User: The target is a NUDIX hydrolase from Clostridia.

Target sequence: MQEKILVIPRTALGKKRFFQGFLRDENAAFLKHILNESFFTGRDQAEYDRRYKQLINYIVVRHRDRIFIYQRIKETKEKRLLNKYSFGLGGHINPAPLNDFRELINFNFKRELREEIFFKGHYSYRYLGLLNDENTDVGRYHIGIVFFVSCSSQLITVREKNKLSGGLIPAERLDFYRPLLETWSALLLPEITCLLKQ

Starting binder: MELRKTKTFELDGGRILEIVLFKEDDGLLVRVELDPDDSFANVMWVFFPKDEFDEDGEVEAEFELDGYEFDQTFKL

This is the structural model for those sequences.
């Protein structure tokens, strides 16, 4: 049984002007458009087909003025990510018995969050915008749907401590991590810095 | 996830606040939306695990969405 994932054709981003980096998407009109073009396909097919982009939930977690950042300390899937830092938890969107795209994305968001971290208390989240990186081969196969999560408690830990090292850092320290960030986190850094100051 | 309740409020300026409650096995999921439609614009989700509720089965929460601030009490 092959894993099914949500994808879009690259042409859903437009034919002449692809955005690069983070798109704020204030009224969610762009997300609505690309979701209308989306469909499920086999993961193995999508990984090798430049005609499509895989939609990825990209989940940024904060507590007050601090952001959750993690480092891959053991190779598991992506050798090039070893020792890189990220403040985004990424996951594919798989099918569920739901007809509403908001419910489908929310279901996959919650699953990804629960698989990657443990935290106490309540949390809130909202959509911020989209991430695209046309400057790398890996980036050309993916598009990120960015969610910003606010946790009520500072008790936030990685679930697989033998593979990841993570914790909260204050906003003023994020610039020290800039050269060490994986690509999507680096592209998103200015927006996150701005949001943490509010 | 099971739809439990929908509340709707009219705000200053004619905007509509919608609060939808979903029952889950381990808590309460709340969707807060201004001028609801089928998009992700002006929507925020809040999840309250069961241990956040007091002895009366209630939790108080403060929300801010697009410059509007409001308080709500939810019952498990």
């Amino acid at each position: 049984m092959q894993e099914k994932i949500l994808v879009i054709p690259r042409t859903a981003l437009g034919k002449k002007r692809f955005f690069q980096g983070f798109l704020r998407d204030e009224n969610a009109a762009f997300l609505k458009h690309i979701l209308n073009e989306s469909f499920f396909t086999g993961r193995d097919q999508a990984e090798y087909d430049r005609r499509y982009k895989q939609l990825i939930n990209y989940i940024v977690v904060r507590h007050r003025d601090r952001i959750f950042i993690y480092q891959r300390i053991k190779e598991t899937k992506e050798k090039r990510l070893l020792n890189k830092y990220s403040f985004g938890l990424g996951g594919h969107i798989n099918p569920a018995p739901l007809n509403d795209f908001r419910e489908l994305i929310n279901f996959n968001f919650k699953r990804e969050l629960r698989e990657e971290i443990f935290f106490k208390g309540h949390y809130s989240y909202r959509y911020l915008g989209l991430l695209n990186d046309e400057n790398t081969d890996v980036g050309r196969y993916h598009i990120g749907i960015v969610f910003f999560v606010s946790c009520s408690s500072q008790l936030i830990t990685v679930r697989e401590k033998n593979k990841l090292s993570g914790g909260l850092i204050p906003a003023e320290r994020l610039d020290f991590y800039r050269p060490l960030l994986e690509t999507w986190s680096a592209l998103l850094l200015p927006e996150i810095t701005c949001l943490l100051k509010q | 996830m099971e739809l439990r309740k929908t509340k709707t409020f009219e705000l200053d300026g004619g905007r509509i606040l919608e609060i939808v409650l979903f029952k889950e096995d381990d808590g309460l999921l709340v969707r807060v939306e201004l001028d609801p439609d089928d998009s992700f614009a002006n929507v925020m989700w809040v999840f309250f695990p069961k241990d956040e509720f007091d002895e009366d089965g209630e939790v108080e929460a403060e929300f801010e969405l697009d410059g509007y601030e409001f308080d709500q009490t939810f019952k498990l």

Every structure and binding outcome here is a prediction from modeling, not a measurement.

What happens with R31K, A41I and F47L in the binder?

Expert: The variant is computed to be strongly unfavorable. In the starting design, binder Arg31 lies near the like-charged target Arg102, Ala41 touches target Asn27, and Phe47 pairs backbones with target Tyr123. The variant has no reliable placement, so no edit can be singled out.

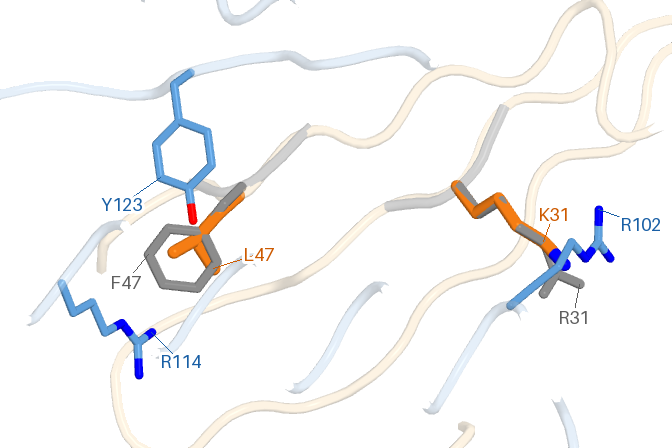
F47L and R31K (variant overlaid on the earlier pose) by target Arg102, Arg114 and Tyr123, with old side chains gray, new ones orange and target residues blue. Throughout, dashed lines are the polar contacts of just the one model drawn; some don't hold up in repeat predictions, and the text doesn't count them.

User: What about E24F, D26R and F47A?

Expert: These are predicted to diminish binding sharply. Binder Glu24 forms salt bridges with target Lys110 and Arg114, and Asp26 with Arg114. Removing both acids, adding a positive charge and shrinking Phe47 could all hurt, but the new pose is too uncertain to tell.

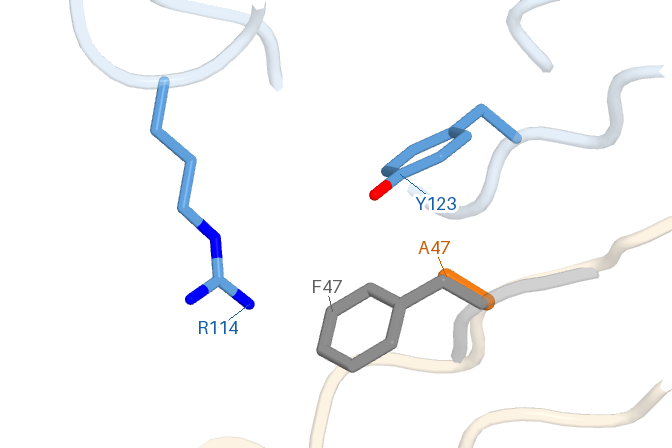
F47A, overlaid on the earlier pose, near target Arg114 and Tyr123.

User: And F40D alone?

Expert: It is computed to be roughly neutral, so the starting design remains the running best. Binder loop residue Phe40 rests against target Leu31, Arg102, Ile105, Tyr127 and Phe147, whereas aspartate only grazes Asn27. New contacts elsewhere, including binder Trp45 against target Arg102, may offset the lost hydrophobic packing.

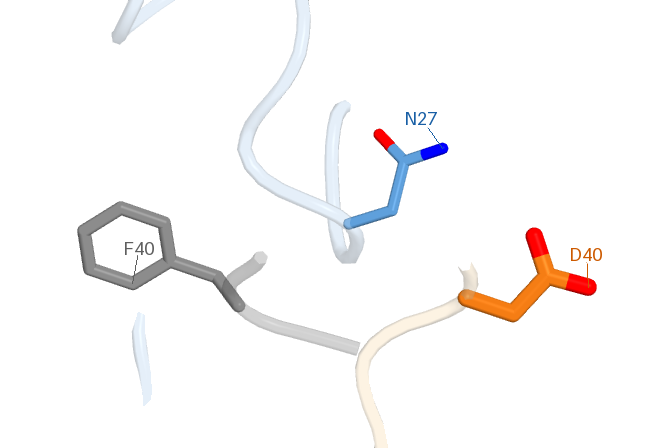
F40D near target Asn27, with the old binder overlaid on the new pose.

User: How do P49V, E52L and L65I fare?

Expert: The combination is computed to be very unfavorable. Binder Pro49 and Glu52 lie against target Gly121 and His122, with Glu52 hydrogen bonding to the histidine, while Leu65 has no lasting contact. Leucine cannot make that side-chain bond, but without a dependable pose the cause stays open.

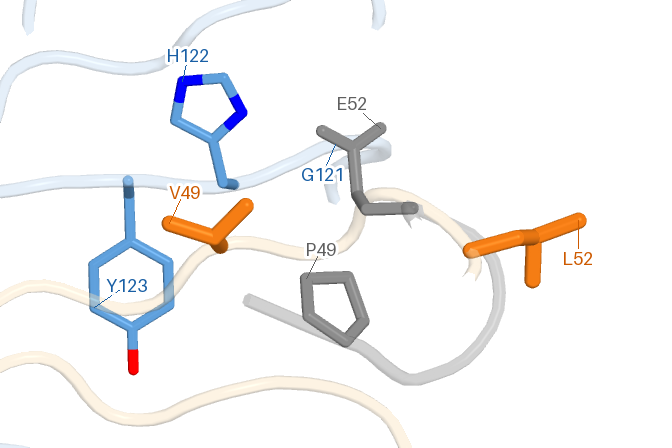
E52L and P49V, overlaid on the earlier pose, beside target Gly121, His122 and Tyr123.

User: What do L29I, V43L and E64D do?

Expert: They are predicted to boost binding, and all carry forward into the running best. On neighboring binder strands, Ile29 now meets target Lys110 and Leu43 meets target Arg102, where the old residues hardly reached the target. Both may cover the hydrocarbon stems of these basic side chains. Asp64 stays off the interface, and binder Arg31 gains a salt bridge with target Glu103. No edit earns the credit alone.

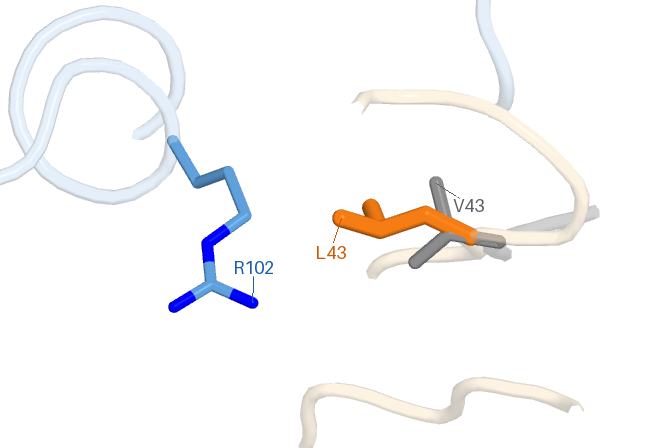
V43L beside target Arg102.

User: What follows from F22W, F40M and E52R?

Expert: Predicted binding diminishes greatly. Binder Trp22 gains contact with target Glu103, and Arg52 still hydrogen bonds to target His122. Met40 touches target Tyr127 and Phe147 but gives up the helical residues Phe40 reached. Since F40D was tolerated earlier, that loss may not explain the drop.

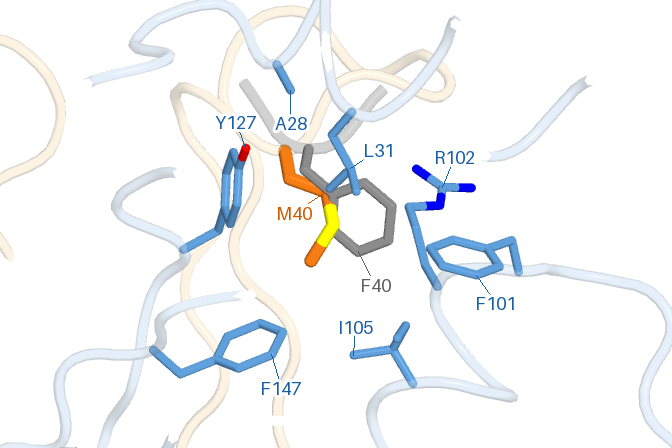
F40M among target Ala28, Leu31, Phe101, Arg102, Ile105, Tyr127 and Phe147.

User: What about E24P by itself?

Expert: This edit is computed to be unfavorable. Binder Glu24's salt bridge with target Lys110 disappears, and proline makes no stable contact. The missing charge probably matters, though proline may also distort the binder's second strand.

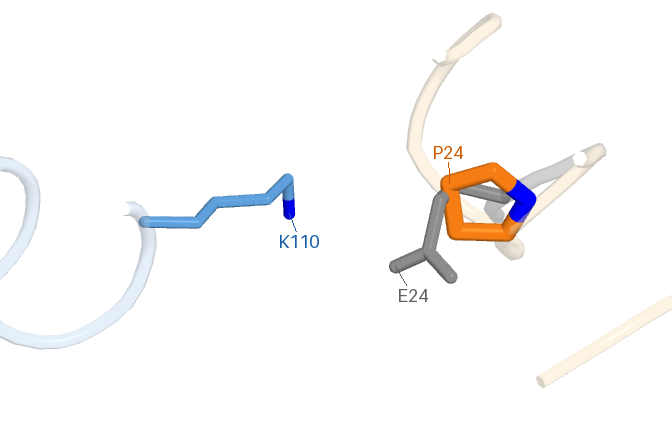
E24P near target Lys110.

User: How about D26N, F47Y and D51E?

Expert: Together they are predicted to diminish binding. In a binder loop, neutral Asn26 loses the aspartate's salt bridges with target Lys110 and Arg114, a plausible cause. Tyr47 keeps the pairing with target Tyr123 but no longer touches Lys110, and Glu51 drops a faint contact with target Lys120.

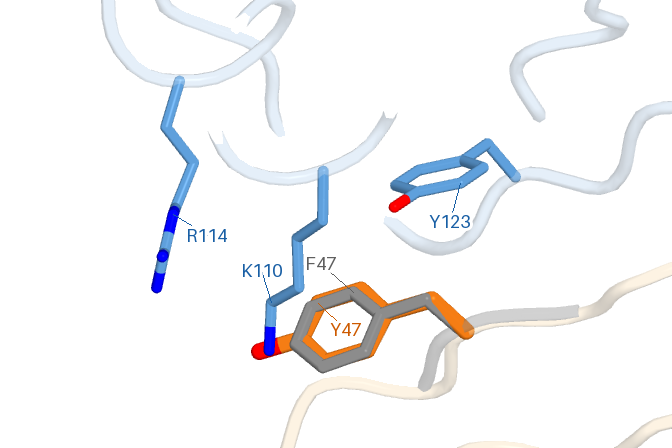
F47Y with target Lys110, Arg114 and Tyr123.

User: And R31S, M44L and P49Q?

Expert: The variant is computed to be highly unfavorable. Binder Ser31 avoids the like charge of target Arg102 but forfeits the salt bridge with Glu103. Leu44 touches target Ser124 and now Tyr125, while Gln49 trades proline's packing for hydrogen bonds to the backbone of target Phe119 and Gly121. These gains apparently fail to cover the losses.

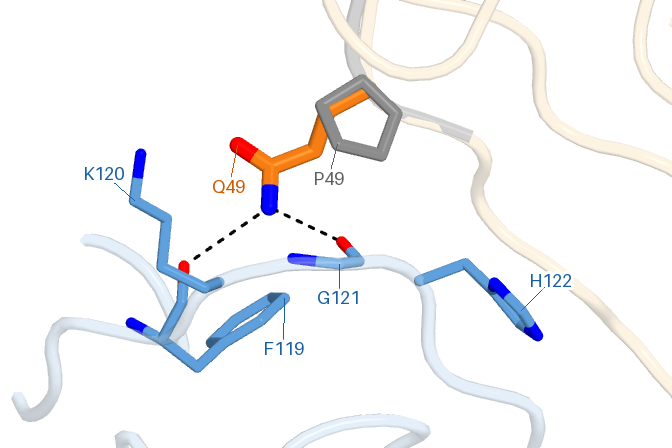
P49Q beside target Phe119, Lys120, Gly121 and His122.

User: What comes of E24Y, E33F and W45Y?

Expert: They are predicted to diminish binding. Binder Tyr24 touches target Lys110 without a salt bridge, and Phe33 loses the bridge to target Arg102. Tyr45 keeps its backbone pairing with target Tyr125, but the smaller ring no longer reaches Arg102, Glu103 or Asn106. Any of these could contribute.

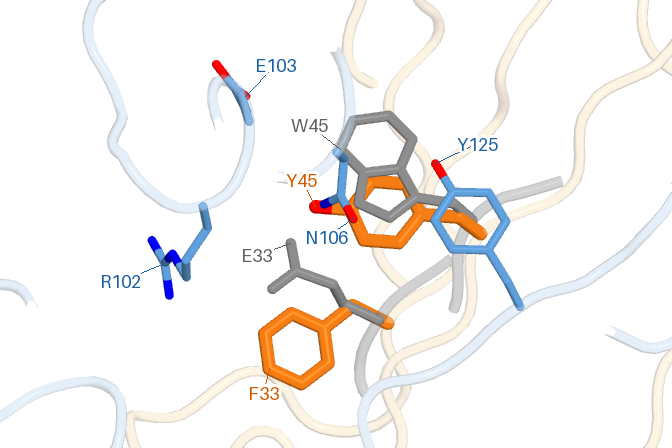
W45Y and E33F near target Arg102, Glu103, Asn106 and Tyr125.

User: What does E33Y do alone?

Expert: It is computed to be strongly unfavorable. Glu33, on the binder's third strand, forms a salt bridge with target Arg102, and with tyrosine there the complex has no trustworthy pose. As with the E33F variant, this suggests the arginine prefers an acidic partner to a ring.

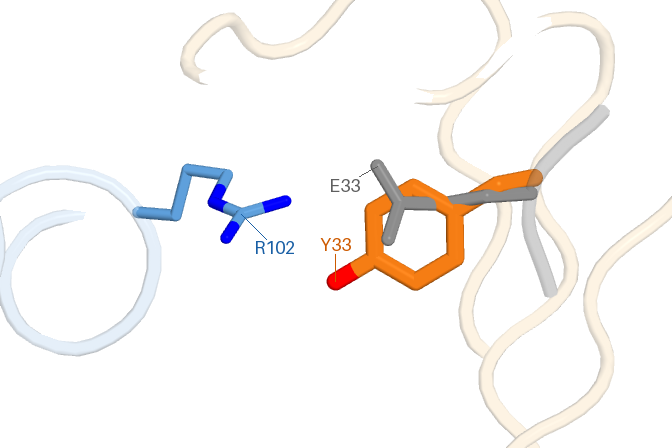
E33Y near target Arg102.

User: What about M1L, E24N and L43M?

Expert: Binding is predicted to diminish markedly. Binder Leu1 and Met43 preserve contact with target Glu103 and Arg102, respectively, but Asn24 only brushes target Lys110. Salt bridges from binder Asp26 to Lys110 and Arg31 to Glu103 also vanish, so weaker charge pairing is a likely contributor.

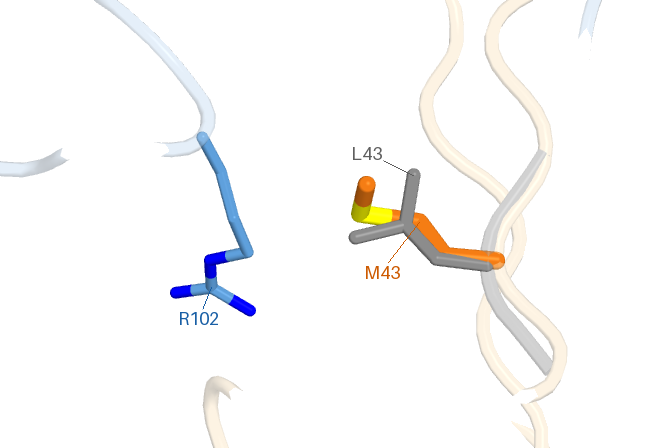
L43M beside target Arg102.

User: How do E24R, F40K and F47D turn out?

Expert: They are computed to be very unfavorable, and no placement is reliable. Binder Arg24 would face the positive target Lys110, Lys40 would bring charge to a largely hydrophobic patch, and Asp47 would remove the ring against target Tyr123. These explanations remain conjecture.

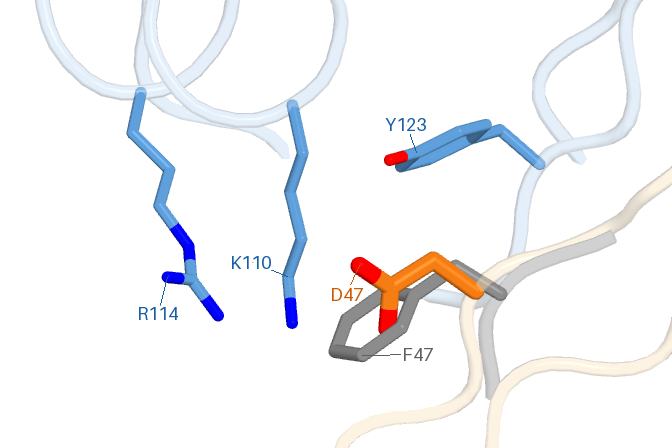
F47D, overlaid on the earlier pose, near target Lys110, Arg114 and Tyr123.

User: And V46T?

Expert: It is predicted to boost binding and joins the running best. On the binder's fourth strand, Val46 only skims target Tyr123 and Ser124, whereas threonine nestles against Ser124 and hydrogen bonds to it. Threonine keeps valine's strand-friendly branching and adds a hydroxyl, which seems to suit this polar spot.

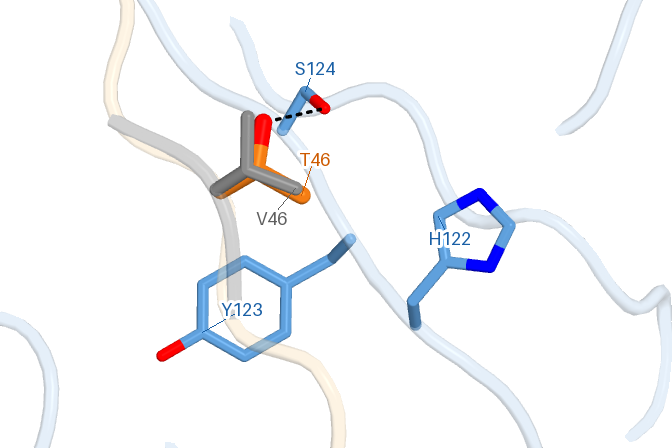
V46T beside target His122, Tyr123 and Ser124.

User: What happens with M44E, F48W and T73I?

Expert: This set is computed to be highly unfavorable. Binder Glu44 gains a hydrogen bond to target Ser124 while Thr46 loses its own. Trp48 adds one to target His122, and position 73 stays clear of the target. The contacts do not explain so large a drop.

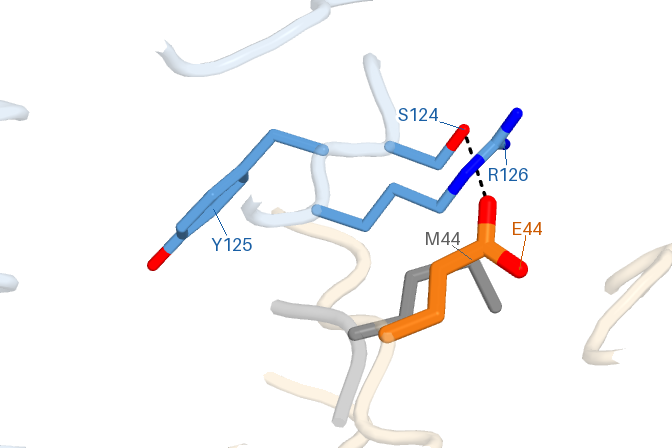
M44E near target Ser124, Tyr125 and Arg126.

User: What about I29M, S39T and F48W?

Expert: The variant is computed to be favorable and becomes the running best. Flexible binder Met29 settles against target Asn106 and Lys110, which Ile29 only grazes in the running best before it. Thr39, like serine, makes only light contacts, and Trp48 rests on target His122 as phenylalanine did. Binder Arg4 gains a salt bridge with target Glu103, while Thr46 loses its bond to Ser124. Closer packing may help, but no edit is isolated.

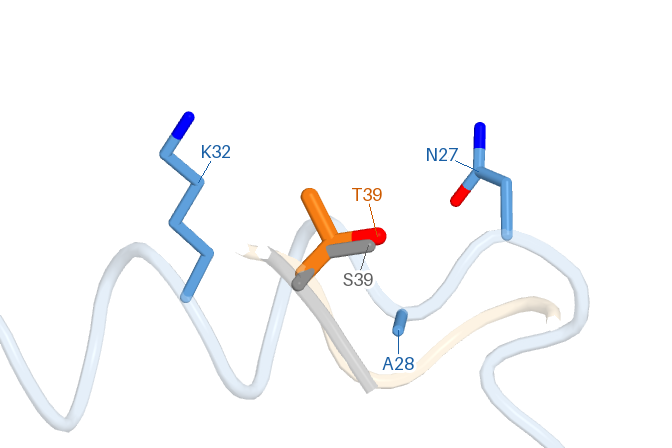
S39T near target Asn27, Ala28 and Lys32.

User: Which design is best overall, and what does this target want?

Expert: The best carries L29M, S39T, V43L, V46T, F48W and E64D, and is predicted to bind far better than the start.

Its sequence: MELRKTKTFELDGGRILEIVLFKEDDGLMVRVELDPDDTFANLMWTFWPKDEFDEDGEVEAEFDLDGYEFDQTFKL

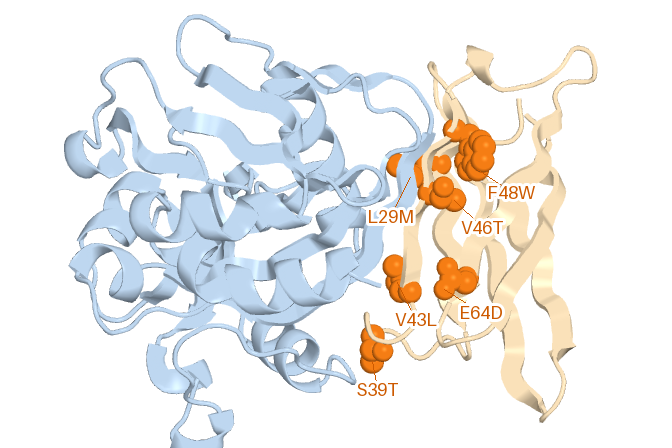
The whole final complex, with the target pale blue, the binder pale orange and side chains that differ from the start as orange spheres.

The predictions favor a binder strand that pairs with the target's, through Trp45 opposite target Tyr125 and Phe47 opposite Tyr123. They favor threonine between them at 46, which in the final design hydrogen bonds to the Tyr123 backbone. Binder Trp48, Pro49 and Glu52 cover target His122.

They also favor acids at binder positions 24, 26 and 33, facing target Lys110, Arg114 and Arg102, with Arg4 and Arg31 meeting target Glu103. Hydrophobic Met29 and Leu43 appear to suit the stems of Lys110 and Arg102, though neither was changed alone. Phe40 fills a hydrophobic patch, yet one replacement there cost little.

The clearest things to avoid are proline at 24 and tyrosine at 33. More broadly, every variant that removed an acid at 24, 26 or 33, or replaced Trp45, Phe47 or Pro49, is predicted to bind less well, though most carried other edits too.